The target is a putative cation-transporting ATPase from Bdellovibrio.

Target sequence (residues cited without a prefix): MKKLLAVTALLLSQTALAETITYEVEGMHCGSCAKSIKAQVCKMDGLEKCDVTVGKVIVSPKAGSTISQDQIQAAISKAGEYKIINSSKSK

Starting antibody Fv (heavy chain H: and light chain L:, each numbered sequentially): VH: EVQLVQSGAEVKKPGSSVKVSCKASGYTFTKYAIHWVRQAPGQGLEWIGEIITRRIYTKYNQKFKDRATLTVDKSTSTAYMELSSLRSEDTAVYYCARLRAISGGGILDVWGQGTLVTVSS VL: DIQMTQSPSSVSASVGDRVTITCKASQSVDDFLAWYQQKPGKSPKLLIYKFVGPQSGVPSRFSDSGSGTDFTLTISSLQPEDFATYFCQQTYGGPYTFGGGTKVEIK

A model of the two together, with the target as the first chain:
């Protein structure tokens, strides 16, 4: 009885959901702008999900990885004069 | 009541400059970029450039880069377009428009009434 | 620069007719194309953009289609108030070029 409950509790503790982070990016007003930013951001290691639409960069880190806002901004800046102005987590 | 109200019509001589104003009201000026577009009589629309009003960053159509200057005055919520070394082919209606950034791109959702600039000797 | 070729340059049609306006881009603009209506003496007005559909107050007789290089604006049953000039604009990359316009005239 008691050992079965302990095993059940351990099995349930393994679930983890990848967190999705959406960055709002000032200056990304065009399709080619988004395409250039996507090429820089989505080649980064440690991302499970990476999508870029005009005005937004949407990422999820792989399990066990962390990606900071400063790393995302550095990648964005390789594409041009773009600035993260806001972020939000998990939908 | 989002509005962009432009300065009045101007008549200019070749070689001079013009500065068109675009006063914004009814929204937070620094939240939206301003684009400038012109239309020569009986012709289509031509994009001149954009200005990001929050941090004052500009992009220009290469055709105008050496003659056009986009500026803003945040304190009066006013955008300006200056065009120098005017020629007769610069005769056009000049529009300012607000860029609304959406998930699929930027669209020009609010336009000023237009400013006719006539260049003649 | 991305060239936007719009056709026809003008069309004369009767009330109730179906009117089709095309825009062709010199290179792919994906889905980044907007349509504007301009009535005489007035500023252009955004009509349709794929990512938001028709603007509020735009009649359902206006629709758009296409992707990449070939785009179409359709007015399914022309009305007297549709007498205007229509422009496409690519929003893919600067300079954000416009088509040459299509003047719709009522017979």
């Amino acid at each position: 009885m008691k050992k079965l409950l302990a095993v059940t509790a351990l099995l349930l503790s393994q679930t983890a959901l990848a967190e999705t982070i959406t960055y709002e990016v000032e200056g990304m007003h065009c399709g080619s702008c988004a395409k250039s930013i996507k090429a820089q951001v989505c080649k980064m290691d440690g991302l499970e999900k990476c999508d870029v639409t005009v005005g937004k960069v949407i990422v999820s880190p792989k399990a066990g990885s962390t990606i900071s806002q400063d790393q995302i901004q550095a990648a964005i800046s390789k594409a041009g004069e773009y600035k993260i102005i806001n972020s939000s987590k998990s939908k | 009541e989002v509005q962009l109200v432009q300065s009045g019509a101007e008549v200019k001589k070749p070689g001079s400059s013009v500065k068109v104003s675009c006063k914004a009201s009814g929204y937070t000026f620094t939240k939206y970029a301003i684009h400038w577009v012109r239309q020569a009589p009986g012709q289509g629309l031509e994009w001149i450039g954009e200005i990001i009003t929050r941090r004052i960053y500009t992009k220009y159509n290469q055709k105008f880069k050496d003659r056009a200057t986009l500026t803003v005055d945040k304190s009066t919520s006013t955008a300006y377009m200056e065009l120098s070394s005017l020629r007769s082919e610069d005769t056009a209606v000049y529009y300012c428009a607000r860029l609304r950034a959406i998930s699929g791109g930027g669209i020009l959702d609010v336009w000023g009434q237009g400013t006719l600039v006539t260049v003649s000797s | 620069d991305i060239q936007m070729t719009q056709s026809p340059s003008s069309v004369s049609a009767s009330v109730g007719d179906r009117v089709t306006i095309t825009c062709k881009a010199s290179q792919s603009v994906d889905d980044f194309l907007a349509w504007y209506q301009q009535k005489p003496g007035k500023s252009p007005k955004l009509l349709i953009y794929k990512f938001v559909g028709p603007q509020s107050g735009v009649p359902s007789r206006f629709s758009d289609s296409g992707s990449g290089t070939d785009f179409t604006l359709t007015i399914s049953s022309l009305q007297p108030e549709d007498f205007a000039t229509y422009f496409c604009q690519q929003t893919y990359g600067g300079p954000y070029t416009f088509g040459g316009g299509t003047k719709v005239e009522i017979k």

All structures and effects described here come from computation, not from experiment.

## Design 1

Incorporating H:Ser103 to Val and L:Thr91 to Asp is predicted to reduce affinity sharply. In the starting Fv, which remains the template, these positions form backbone hydrogen bonds with Val54 and Gly31, respectively. The variant cannot be placed reliably on the target, and neither mutation can be blamed alone.

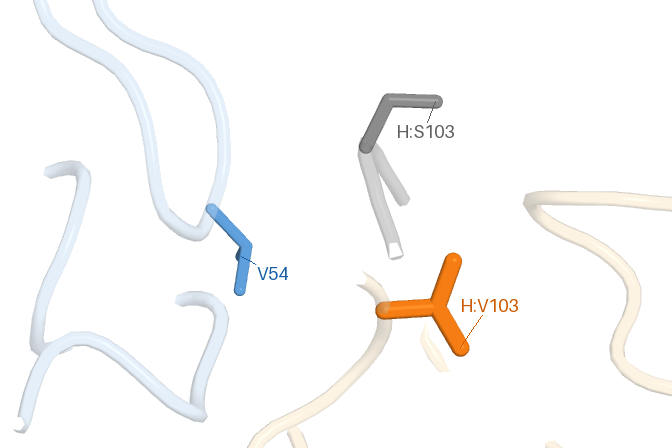
H:Ser103 to Val, overlaid on the template's pose, with the old side chain gray, the new one orange and target Val54 blue. Dashes in these pictures mark polar contacts in a single prediction; the text follows the consensus of the predictions, so the two can differ.

## Design 2

With L:Gly93 to Leu, predicted binding is about level with the template. Glycine only grazes Cys30 and Ser32, whereas leucine rests against Ser32. The larger side chain apparently fits but adds little, and it is not kept.

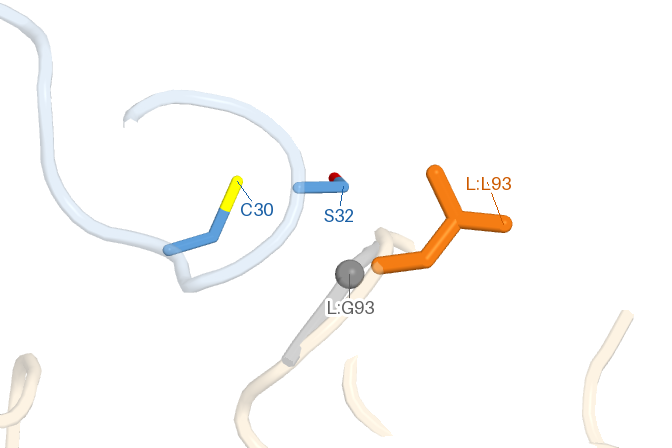
L:Gly93 to Leu beside target Cys30 and Ser32.

## Design 3

The H:Arg55 to Ser form is expected to grip the target less tightly. Arginine lies against Glu26 and Lys83, forms a salt bridge with Glu26 and hydrogen-bonds to the Glu81 backbone. The variant's pose is uncertain, but a short, neutral serine probably cannot replace these interactions. Arginine stays.

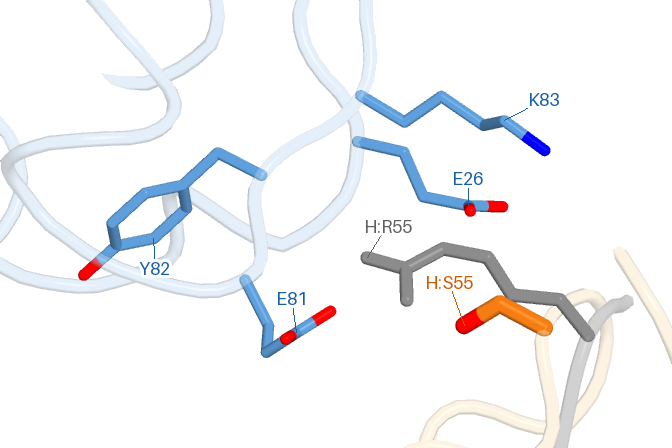
H:Arg55 to Ser with target Glu26, Glu81, Tyr82 and Lys83.

## Design 4

The L:Phe32 to His variant is predicted to be far less able to bind. Phenylalanine covers Gly31 and Val54, a nonpolar patch that plausibly suits it better than a smaller, polar imidazole. Histidine yields no dependable pose and is set aside.

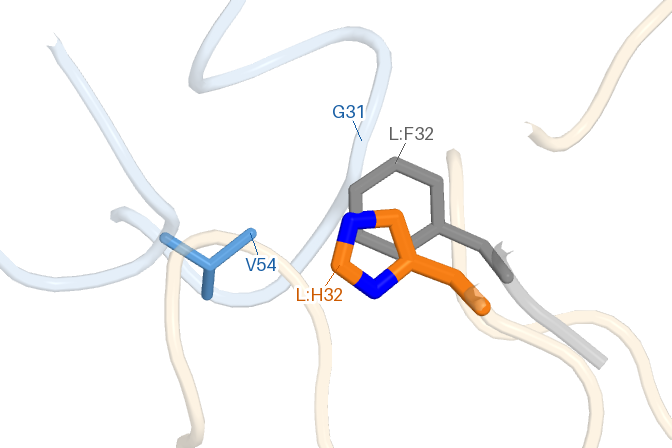
L:Phe32 to His, overlaid on the template's pose, with target Gly31 and Val54.

## Design 5

Introducing H:Arg54 to Leu is expected to reduce affinity. Like its neighbour, this arginine forms a salt bridge with Glu26. The variant's placement is unclear, but leucine has no charge to offer the carboxylate, which likely accounts for the loss. The template is unchanged.

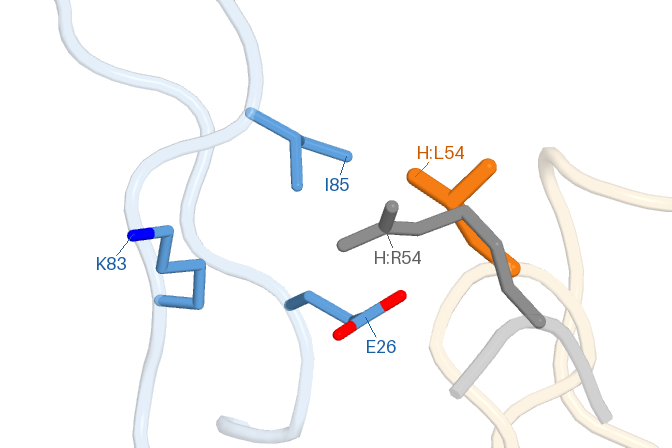
H:Arg54 to Leu near target Glu26, Lys83 and Ile85.

## Design 6

L:Tyr96 to Ser leaves computed binding essentially flat. Tyrosine leans on Cys30, while serine makes no lasting contact, and H:Ile52 also loses its packing against His29. These contacts seem to contribute little, and the mutation is not adopted.

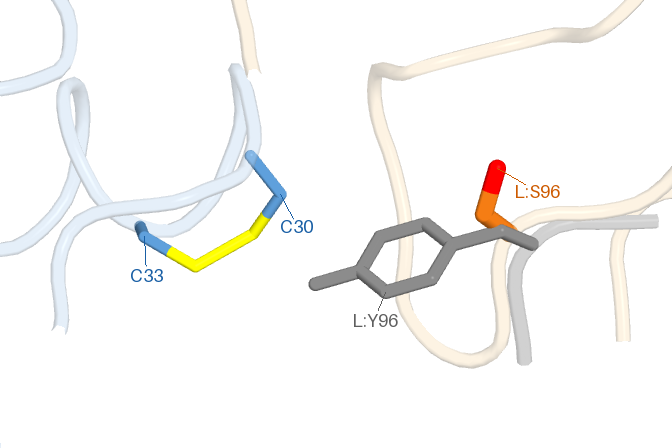
L:Tyr96 to Ser with target Cys30 and Cys33.

## Design 7

The form carrying H:Glu50 to Arg and L:Gly93 to Tyr is modelled as gripping less tightly, and it is dropped. In the template, glutamate hydrogen-bonds to His29 and glycine skims Cys30 and Ser32. Charge reversal beside the histidine or crowding by tyrosine could be responsible, but there is no trustworthy pose and the effects are not separated.

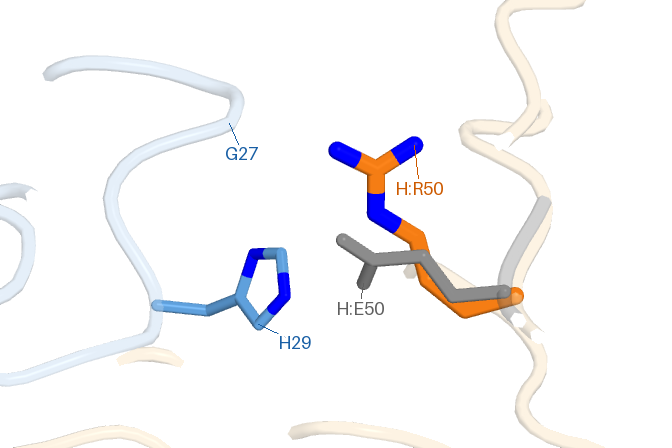
H:Glu50 to Arg near target Gly27 and His29.

## Design 8

The L:Gly94 to Phe variant is predicted to be much better able to bind, and it becomes the template. Glycine has no stable contact, whereas phenylalanine packs against His29, Cys30 and Cys33. Burying an aromatic ring against imidazole and sulfur-containing side chains probably supplies the gain. Meanwhile, L:Tyr96 trades its Cys30 contact for a hydrogen bond to the His29 backbone, and H:Ser103 loses its backbone bond to Val54.

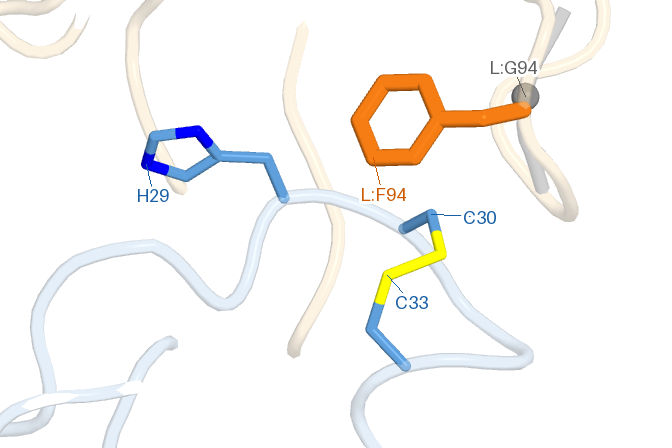
L:Gly94 to Phe with target His29, Cys30 and Cys33.

## Design 9

Incorporating H:His35 to Leu and L:Tyr92 to His greatly lowers predicted affinity, so neither is kept. L:His92 preserves the backbone hydrogen bonds to Gly31 and Ser32 and still touches Ser32, but lacks tyrosine's packing against Gly31 and Lys35. H:Leu35 gives up a marginal contact with His29, and L:Phe94 no longer rests on that residue. Reduced packing is a likely cause, though each mutation's share is unknown.

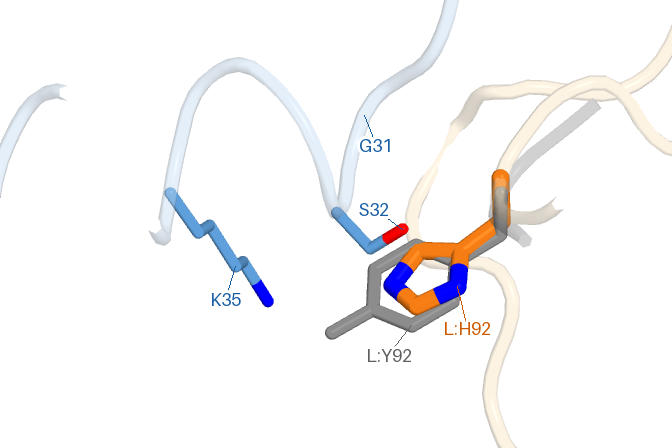
L:Tyr92 to His beside target Gly31, Ser32 and Lys35.

## Design 10

With H:Ile52 to Asp and H:Leu99 to Met, computed binding falls far below the template, which is retained. Isoleucine sits against Glu26 and leucine against His29. Aspartate might repel Glu26 and flexible methionine might fit less snugly, but no reliable pose supports either explanation.

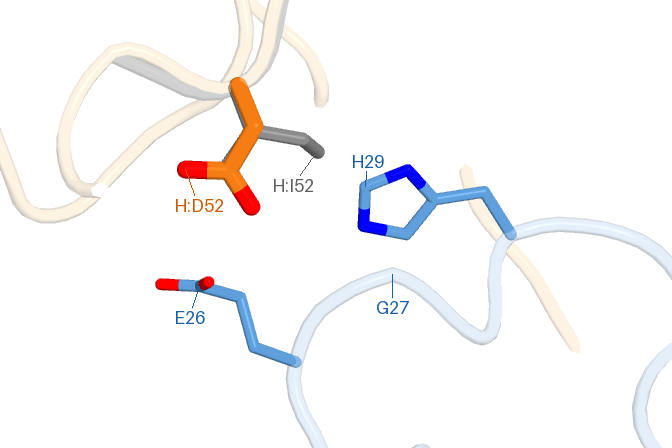
H:Ile52 to Asp, overlaid on the template's pose, with target Glu26, Gly27 and His29.

## Design 11

The H:Leu99 to Glu form is expected to hold the target far less tightly. Glutamate keeps leucine's contact with His29 and adds a hydrogen bond to it, yet the binder shifts and L:Phe94 loses its His29 packing. The new bond probably cannot repay the cost of burying a charge and disturbing the fit. Leucine stays.

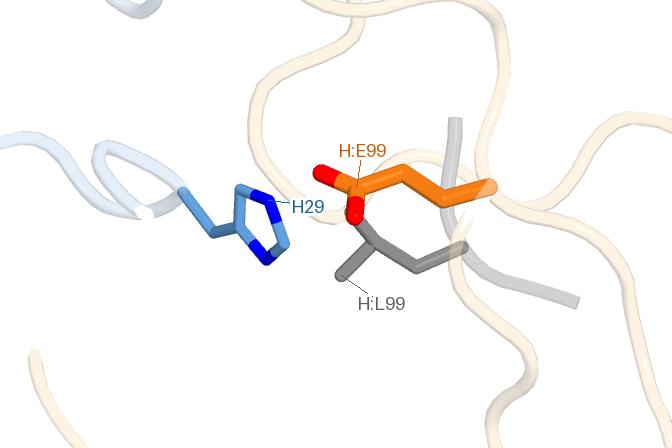
H:Leu99 to Glu beside target His29.

## Design 12

The H:Gly104 to Ala variant is predicted to bind about as well as the template. Glycine brushes Cys30, Gly31, Ala34, Thr53 and Val54, and alanine makes no persistent contact. The methyl group appears to offer nothing and is not carried forward.

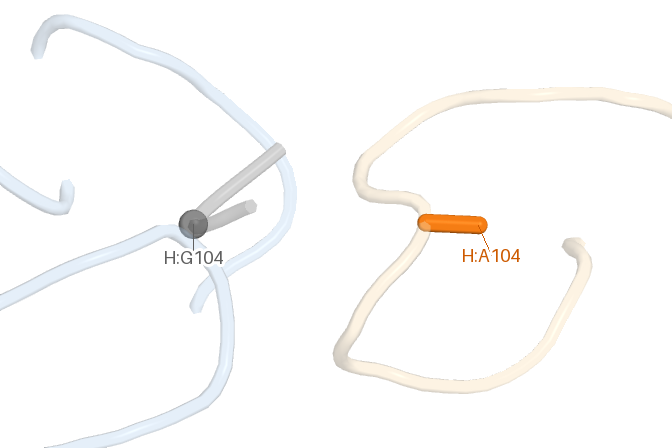
H:Gly104 to Ala, with the template overlaid on the new pose and no target residue near enough to draw.

## Design 13

Introducing L:Thr91 to Ser is predicted to boost affinity, and this design becomes the template. Serine lacks threonine's methyl group but makes the same backbone hydrogen bond with Gly31, while H:Gly106 loses its backbone bond to His29. These contacts do not explain the gain.

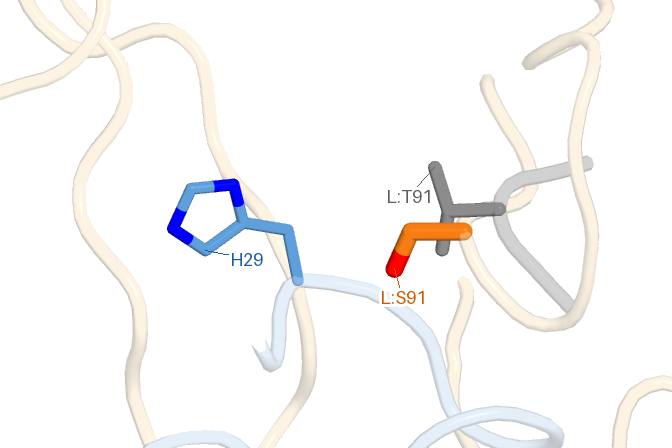
L:Thr91 to Ser with target His29.

## Design 14

With H:Ala101 to Ile and H:Gly106 to Pro, modelled binding rises, and both mutations enter the template. The original residues only skim the target. Isoleucine now packs against Val54, and proline against His29 and Val54. Added nonpolar contact, perhaps with a stiffer loop, may explain the gain, which belongs to the pair.

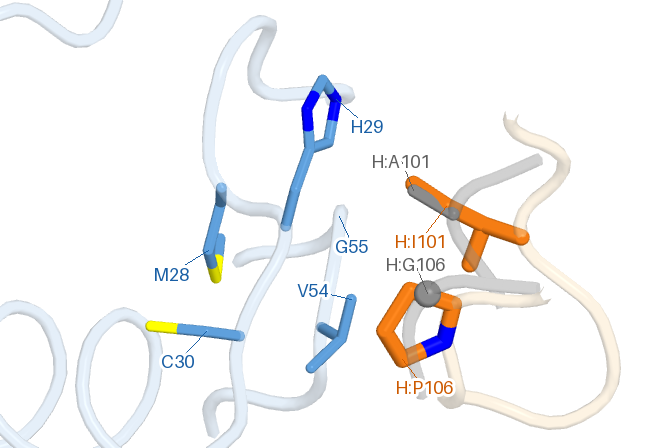
H:Ala101 to Ile and H:Gly106 to Pro with target Met28, His29, Cys30, Val54 and Gly55.

## Design 15

The H:His35 to Asn form is expected to grip about as tightly as the template. Histidine's faint contact with His29 disappears, while H:Glu50 gains packing against that residue. The exchange seems neutral and is not adopted.

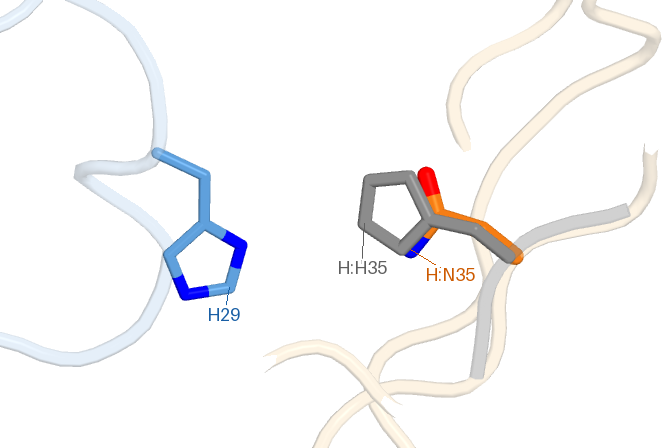
H:His35 to Asn near target His29.

## What the target wants

The best design is Design 14, which combines L:Gly94 to Phe, L:Thr91 to Ser, H:Ala101 to Ile and H:Gly106 to Pro. Its interface is modelled with confidence, and its predicted binding is far better than that of the starting Fv.

Final sequence: VH: EVQLVQSGAEVKKPGSSVKVSCKASGYTFTKYAIHWVRQAPGQGLEWIGEIITRRIYTKYNQKFKDRATLTVDKSTSTAYMELSSLRSEDTAVYYCARLRIISGGPILDVWGQGTLVTVSS VL: DIQMTQSPSSVSASVGDRVTITCKASQSVDDFLAWYQQKPGKSPKLLIYKFVGPQSGVPSRFSDSGSGTDFTLTISSLQPEDFATYFCQQSYGFPYTFGGGTKVEIK

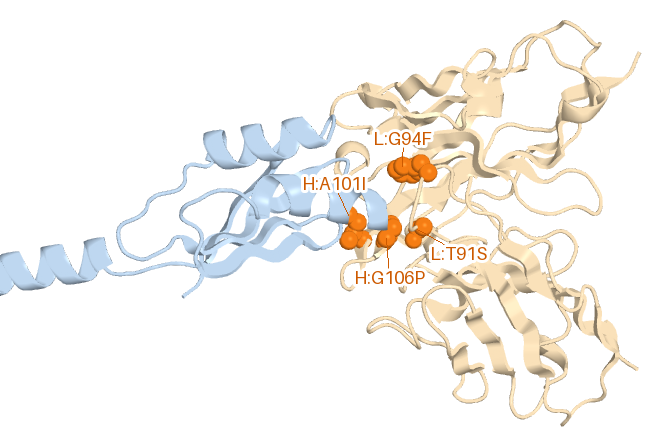
The final complex, with the target pale blue, the binder pale orange and side chains that differ from the start as orange spheres.

The predictions favor aromatic and aliphatic side chains around the target's His29 to Cys33 segment and Val54. L:Phe94 covers His29 and both cysteines, L:Phe32 spans Gly31 and Val54, and L:Tyr92 lies along Gly31, Ser32 and Lys35. H:Leu99, H:Ile101 and H:Pro106 complete the packing around His29 and Val54, and serine is preferred to threonine at L:91.

They also favor complementary polar partners, notably H:Arg54 and H:Arg55 for Glu26. In the final model, H:Glu50 hydrogen-bonds to His29 and L:Asp30 pairs with Lys35, although neither is tested alone.

The predictions argue against removing either arginine, placing histidine at L:32 or putting an acid at H:99. Other losses, including those with aspartate at H:52 or L:91, arginine at H:50 and histidine at L:92, occur only in paired mutations and are less certain guides.